# Fitting a minibinder to a helix-and-loop site on nucleoside-diphosphate kinase

This site on a bacterial nucleoside-diphosphate kinase poses a problem of mixed chemistry. Hydrophobic side chains lie among acidic ones, beside a loop rich in glycine and proline. A binder has to cover the greasy surface without leaving the neighbouring polar groups short of partners.

Target sequence: MQKERTLVFIKPESIQRHLIGEFVSKFERRGLKLIASKMVAPTKEQVEKHYPDDEEWYVSSGTKTLENYQARGIDPGMGPIDLAKRTRRRLIEHLVDRPIILMIWEGPHACALGRKTAGATNPLLADMGSIRGDYSTESYEMADDIERAIHTLVHASGSADEAEAEIKIWFTPSEILNYDLVTETVLYEKNWGKIKK

Starting minibinder, 91 residues: GEEERRRRLLYLAYRLSVYLAFSAEDAGAGEEEAREVDRILGRSALLTIEDIKRVIRYIASVLRRDELREAMIKRFGEEKYEKLMRLAEEV

Predicted starting complex, target first:
Amino acid sequence: MQKERTLVFIKPESIQRHLIGEFVSKFERRGLKLIASKMVAPTKEQVEKHYPDDEEWYVSSGTKTLENYQARGIDPGMGPIDLAKRTRRRLIEHLVDRPIILMIWEGPHACALGRKTAGATNPLLADMGSIRGDYSTESYEMADDIERAIHTLVHASGSADEAEAEIKIWFTPSEILNYDLVTETVLYEKNWGKIKK
Amino acid sequence: GEEERRRRLLYLAYRLSVYLAFSAEDAGAGEEEAREVDRILGRSALLTIEDIKRVIRYIASVLRRDELREAMIKRFGEEKYEKLMRLAEEV
């Protein structure tokens, strides 16, 4: 099994709620290996690269946003492109000038496990046991009422390709550590723990 | 069924509207058409399947204009342009 990497960061609302240790514990308990971490004040440029202003973002964001309004039976009063632009602005405003805690977790299926740990993006729909399902009363309706980004508590990369691109935005190679974790023997090998005669 | 077909058509309309918006901005032409399409799609709950097909065909007609075709091909490639235009013709 190849070791996959995922980018996770703890968002400002989670830091304000004293949930740093709780959420680090959730990713660690999955059996993932922490290979980089730092608390930063993100630059506007970094956040703009994380939420790119390109056609793929607009298609993905516009589709999700309009599907959400359709499920609620609501006419948003603006088109999907304008909705995507507003969503992007709100996400950038949420992170700039506030601290976040960036982490890289490594292990089999790291991206899928990270997303499962985080839960569905809409916390109202997130499963019990996930970060978003257990720690939030947030919803798209609540965020819209306040005219702010939806509070999702953490970020977890959507795919391995996305994770590698995001890692390049946030980390230099020297900030990422290559070390052995002794429990990797249990995960990747089979000649351990035998009873002595 | 009819709801799934409607959703597929609406997704195609969204994709085309994004390519229209980027191409219009690059070309400095067709920007009002792109804004009008965006407004129409923002009220998609009111659109019938036939309405969505008309929107798709409208976007395709705008993207066939020389300046927008050239801008779209320059940014996204000829293969992408031809593929999307074929999808629009099949609706």

The structures and binding effects described here are inferred by computation, and none is measured. Each mutant is made from the baseline, the best design so far, and compared with it. All substitutions are in the binder.

## Helices 1 and 2 along the target's loops

What happens when Phe22 to Asn is combined with Gly42 to Trp?

Prediction: The modelled interaction gets much weaker. In the baseline, Phe22 on helix 1 rests against target Asp53, Asp54, Glu55 and Tyr58, while Gly42 on helix 2 grazes the target loop around Pro76. The mutant cannot be placed reliably. Lost aromatic packing or crowding of the loop could be responsible, but the two cannot be separated.

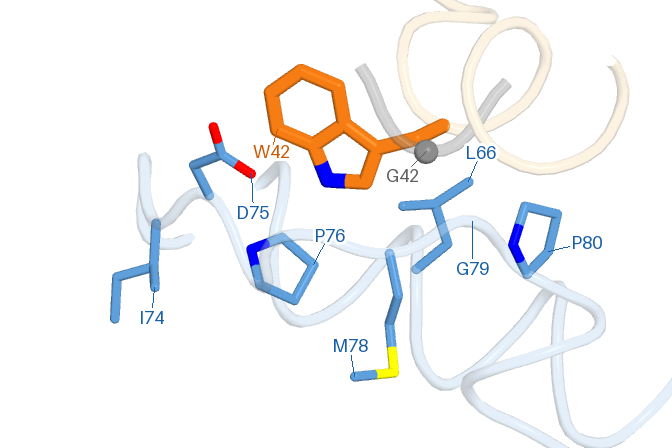
Gly42 to Trp, with the old residue in gray, the new in orange, and target residues including Asp75, Pro76 and Met78 in blue. Each close-up shows one of several predicted models, with close polar atoms joined by dashes; some don't hold up in repeat predictions, and the text doesn't count them.

Does Asp38 to Asn, on helix 2, make a difference?

Prediction: The modelled interaction stays about the same. Asp38 hydrogen-bonds to the backbone of target Ile81 and Asp82, but sits near the negative charge of Asp82. Neutral Asn keeps the Ile81 backbone bond and also bonds to Asp82, yet no longer packs against Ile81. Removing the charge is apparently not enough, and Asp stays.

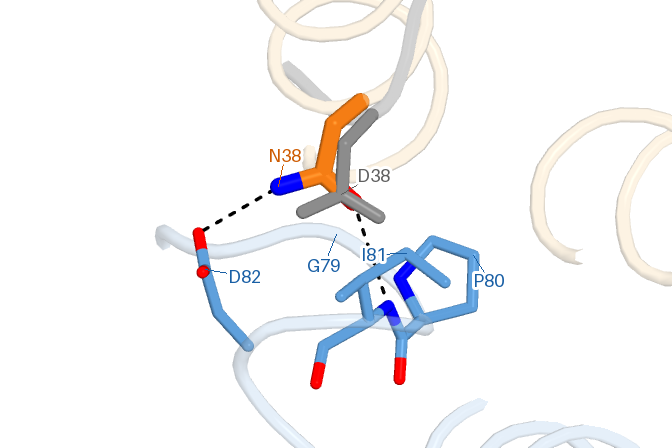
Asp38 to Asn beside target Gly79, Pro80, Ile81 and Asp82.

How does the binder fare with Arg6 to Met and Ser17 to Phe, both on helix 1?

Prediction: A much weaker modelled interaction results. Arg6 has no consistent target contact, and Ser17 only brushes target Ile81. A phenyl ring may not fit there, though with paired substitutions and no dependable model of the complex, the cause is uncertain.

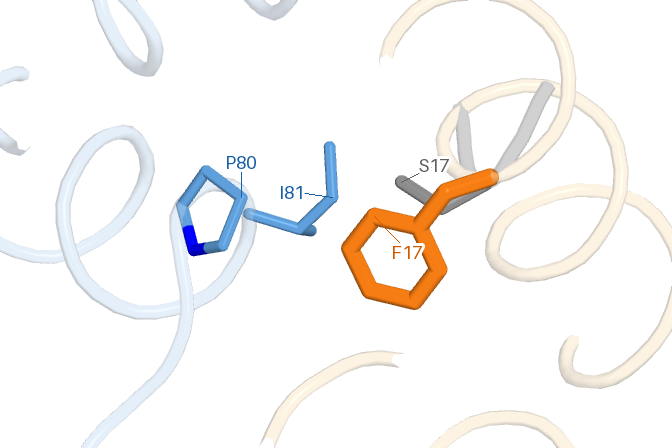
Ser17 to Phe near target Pro80 and Ile81.

What follows from Arg15 to Thr together with Asp38 to Trp?

Prediction: The modelled interaction gets weaker. On helix 1, Arg15 leans on target Val59, which the shorter Thr hardly reaches. Trp38 lies against target Gly79 and Pro80 without the hydrogen bonds that Asp makes. Either loss could contribute.

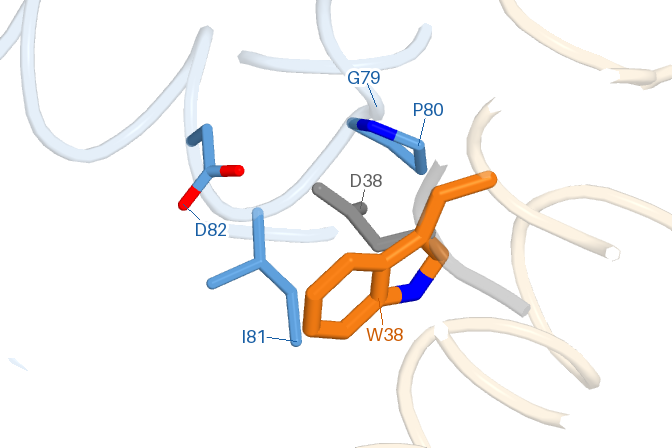
Asp38 to Trp with target Gly79 through Asp82.

What does reversing a charge, Asp38 to Lys, do?

Prediction: It greatly weakens the modelled interaction. Lys might seem a natural partner for target Asp82, but no trustworthy bound arrangement emerges. Its long side chain cannot accept hydrogen bonds from the target backbone as Asp can, so fit may count for more than charge here.

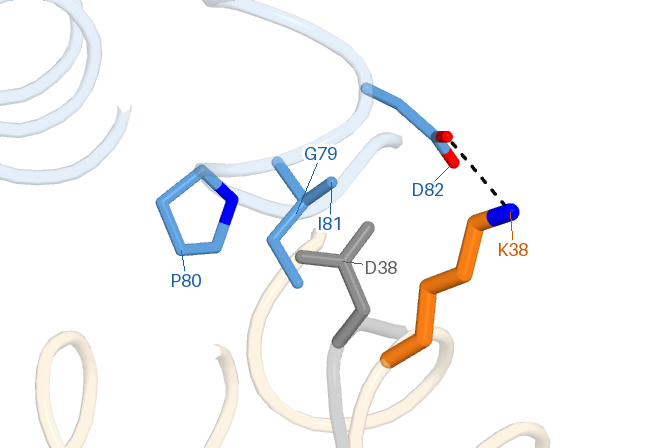
Asp38 to Lys near target Gly79, Ile81 and Asp82.

How does Asp38 to Trp behave on its own?

Prediction: The modelled interaction is weaker. Trp spreads over target Leu66, Pro76 and Met78 through Pro80, and bonds to the Met78 backbone. However, the bonds to target Ile81 and Asp82 disappear and the binder shifts, taking its Tyr11 off target Val59 and its Tyr14 off target Pro80. New packing seems not to repay these losses.

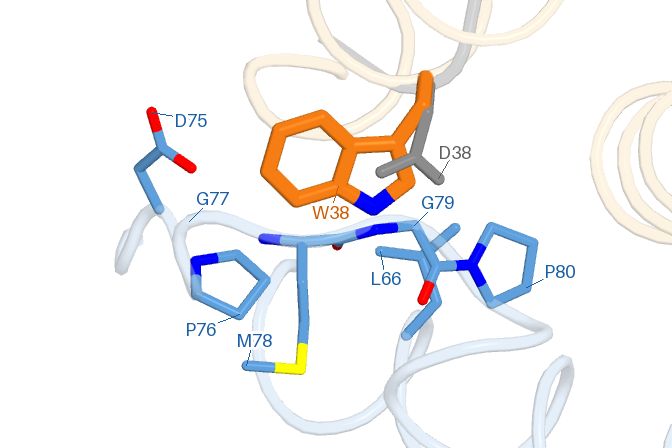
Asp38 to Trp near target Leu66, Pro76 and Met78, with the old binder superimposed on the new pose.

## Around target Val59, Pro80 and Ile81

Does removing a hydroxyl, Tyr11 to Phe, matter on helix 1?

Prediction: The modelled interaction is essentially as strong as before. The ring exchanges contact with target Val59 for Thr63 and Glu67, suggesting that the hydroxyl is dispensable. The baseline keeps Tyr.

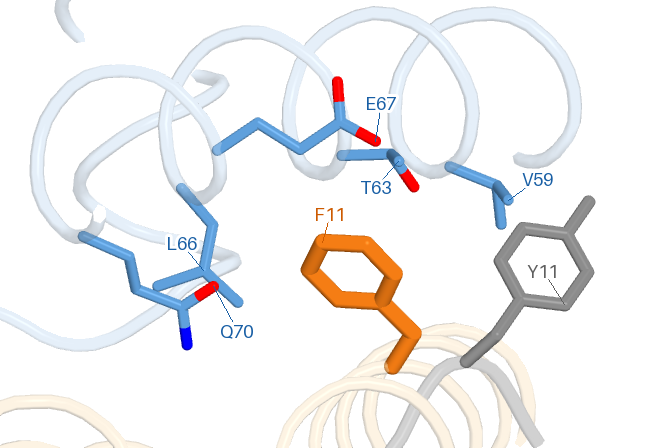
Tyr11 to Phe among target Val59, Thr63 and Glu67.

What is the effect of Leu41 to Tyr on helix 2?

Prediction: This weakens the modelled interaction. Both side chains meet target Pro80, and binder Tyr14 even gains a hydrogen bond to the backbone of target Tyr58. The contacts do not explain the decline.

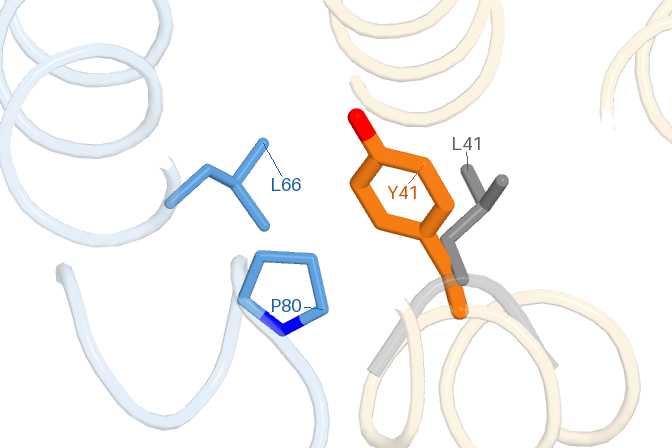
Leu41 to Tyr beside target Leu66 and Pro80.

Does adding a hydroxyl, Ala21 to Ser, matter on helix 1?

Prediction: The modelled interaction gets much stronger. Ala only skims target Ile81, whereas Ser settles against it. A small polar group may suit this spot near target Lys85, though so modest a contact change does not fully explain the gain. Ser21 joins the baseline.

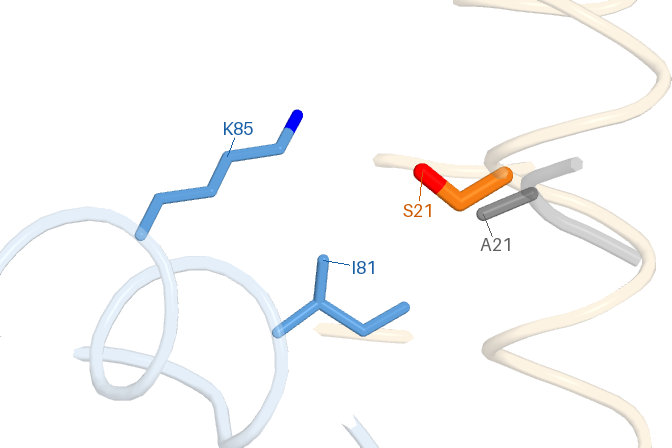
Ala21 to Ser near target Ile81 and Lys85.

## Helix 2 facing target Gln70 through Asp82

What comes of pairing Gly42 to Gln with Arg43 to Asn?

Prediction: The pair leaves the modelled interaction far weaker. Gln42 hydrogen-bonds to target Asp75 and touches Met78, but the salt bridge from Arg43 to Asp75 is gone. Binder Arg15 and Ser21 also lose their packing, although Ser21 gains a bond to target Lys85. The missing charge pair or the added bulk could be the cause.

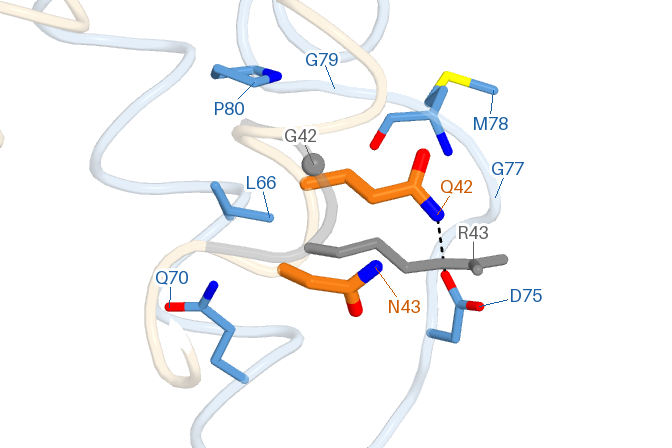
Gly42 to Gln and Arg43 to Asn with target Gln70, Asp75 and Met78.

How does the interface respond to Asp38 to Ser?

Prediction: The modelled interaction strengthens. In place of Asp's bonds to the target backbone at Ile81 and Asp82, Ser38 bonds to the Gly79 backbone through both its own backbone and its hydroxyl. It also bonds to Asp82, plausibly turning a repulsive neighbour into a partner. Elsewhere, binder Arg15 and Glu25 gain salt bridges to target Glu56 and Lys85, respectively. Ser38 is carried forward.

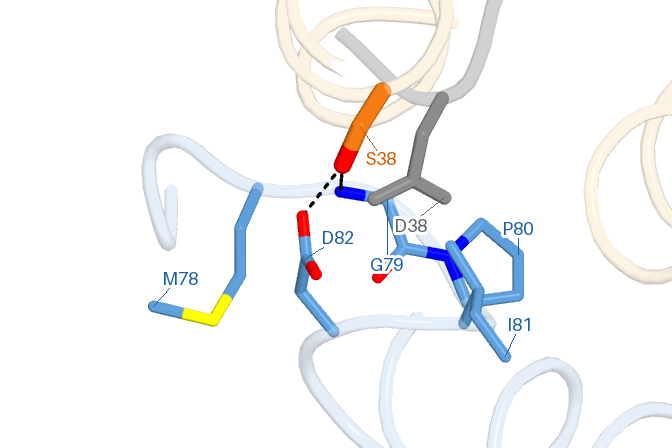
Asp38 to Ser beside target Met78 through Asp82.

What does Ala45 to Ile do?

Prediction: The strength of the modelled interaction hardly changes. Either residue rests on target Gln70, and the extra carbons find no new partner. Ala remains.

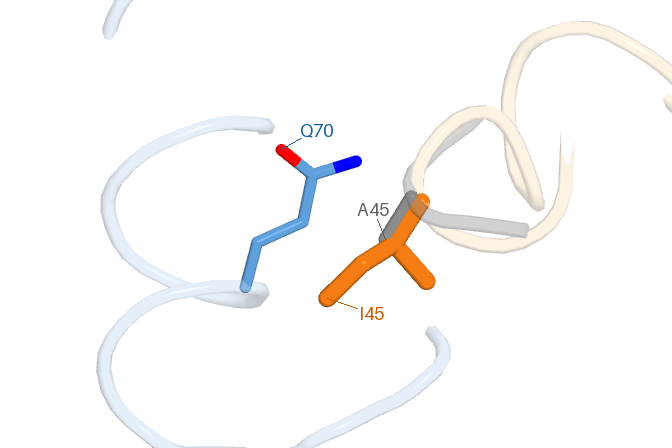
Ala45 to Ile next to target Gln70.

And what of Ser38 to Phe?

Prediction: The modelled interaction becomes much weaker, with no reliable placement of the binder. Phe lacks the hydroxyl that bonds to target Gly79 and Asp82. Together with Lys and Trp, it suggests that this position needs a short hydrogen-bonding side chain.

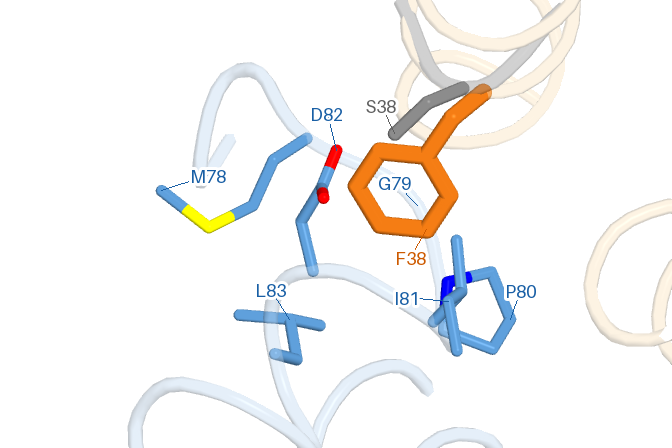
Ser38 to Phe near target Gly79, Ile81 and Asp82, with the mutant superimposed on the baseline pose.

## Near target Glu55 and Asp75

What happens when Val18 to Phe accompanies Gly42 to Ser?

Prediction: Together they give a stronger modelled interaction. On helix 1, Phe18 keeps Val's contacts with target Glu55, Tyr58 and Ile81, and trades Val59 for Asp54. Where Gly scarcely meets the loop, Ser42 hydrogen-bonds to target Asp75 and fits against Pro76, Gly77 and Met78. Binder Arg15 moves its salt bridge to target Glu55. Neither substitution can be credited alone, and both enter the baseline.

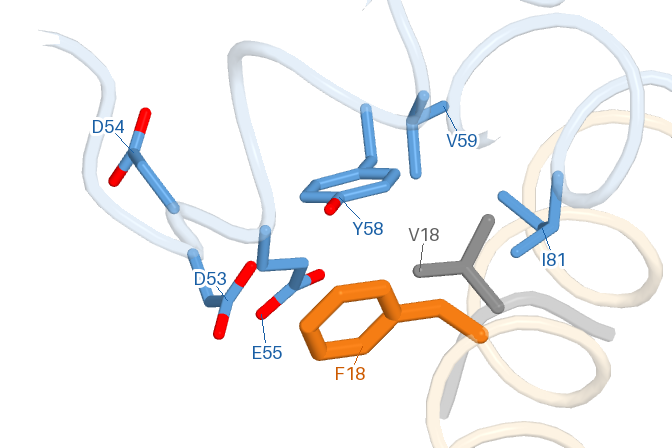
Val18 to Phe among target Asp54, Glu55, Tyr58 and Ile81.

How does Arg15 to Leu compare with this baseline?

Prediction: The modelled interaction holds roughly steady. Packing against target Glu55 replaces the salt bridge, and binder Tyr14 regains contact with target Leu66. These changes may offset each other. Arg stays.

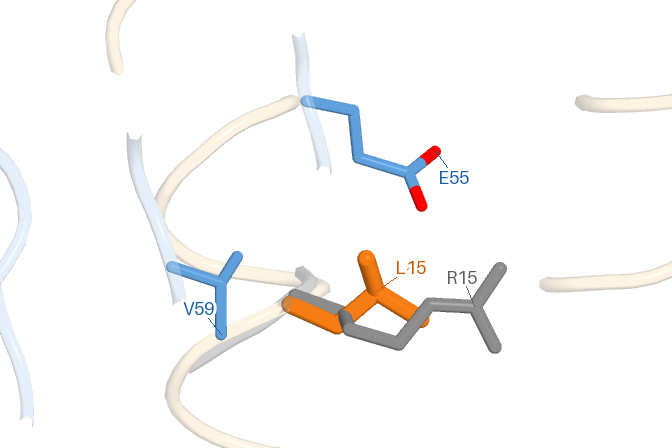
Arg15 to Leu beside target Glu55 and Val59.

## The interface as a whole

The best design carries Val18 to Phe, Ala21 to Ser, Asp38 to Ser and Gly42 to Ser. Its interface is predicted with confidence, and its modelled interaction is much stronger than that of the starting design.

Final sequence: GEEERRRRLLYLAYRLSFYLSFSAEDAGAGEEEAREVSRILSRSALLTIEDIKRVIRYIASVLRRDELREAMIKRFGEEKYEKLMRLAEEV

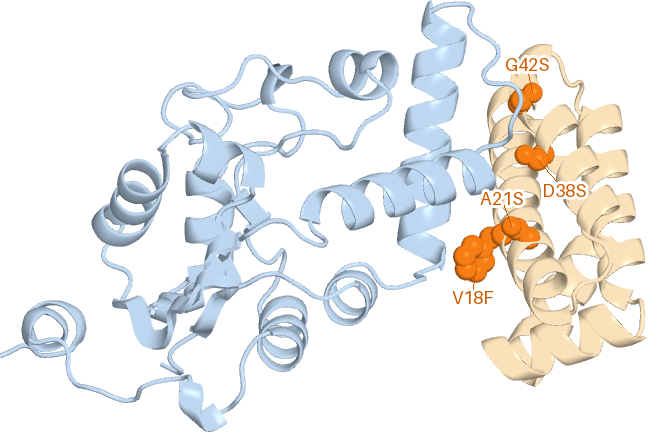
The final complex, with the target in pale blue, the binder in pale orange and side chains that differ from the start as orange spheres.

On binder helix 1, the predictions favor an aromatic face, with Tyr14 against target Thr63 and Pro80, and Phe18 and Phe22 around target Tyr58. Small, polar Ser21 gives the clearest single gain and, in the final model, joins Glu25 in engaging target Lys85. Positions 11 and 15 tolerate Phe and Leu, respectively.

On helix 2, they favor short hydrogen-bonding side chains along the target loop: Ser38 above all, and Ser42 at least in company with Phe18. They also favor keeping Leu41 and, less certainly, Arg43 opposite target Asp75.

The predictions weigh against Lys or aromatic rings at binder position 38 and Tyr at 41. Bulk at 17 or 42 and loss of Phe22 are also suspect, though that evidence comes only from paired substitutions.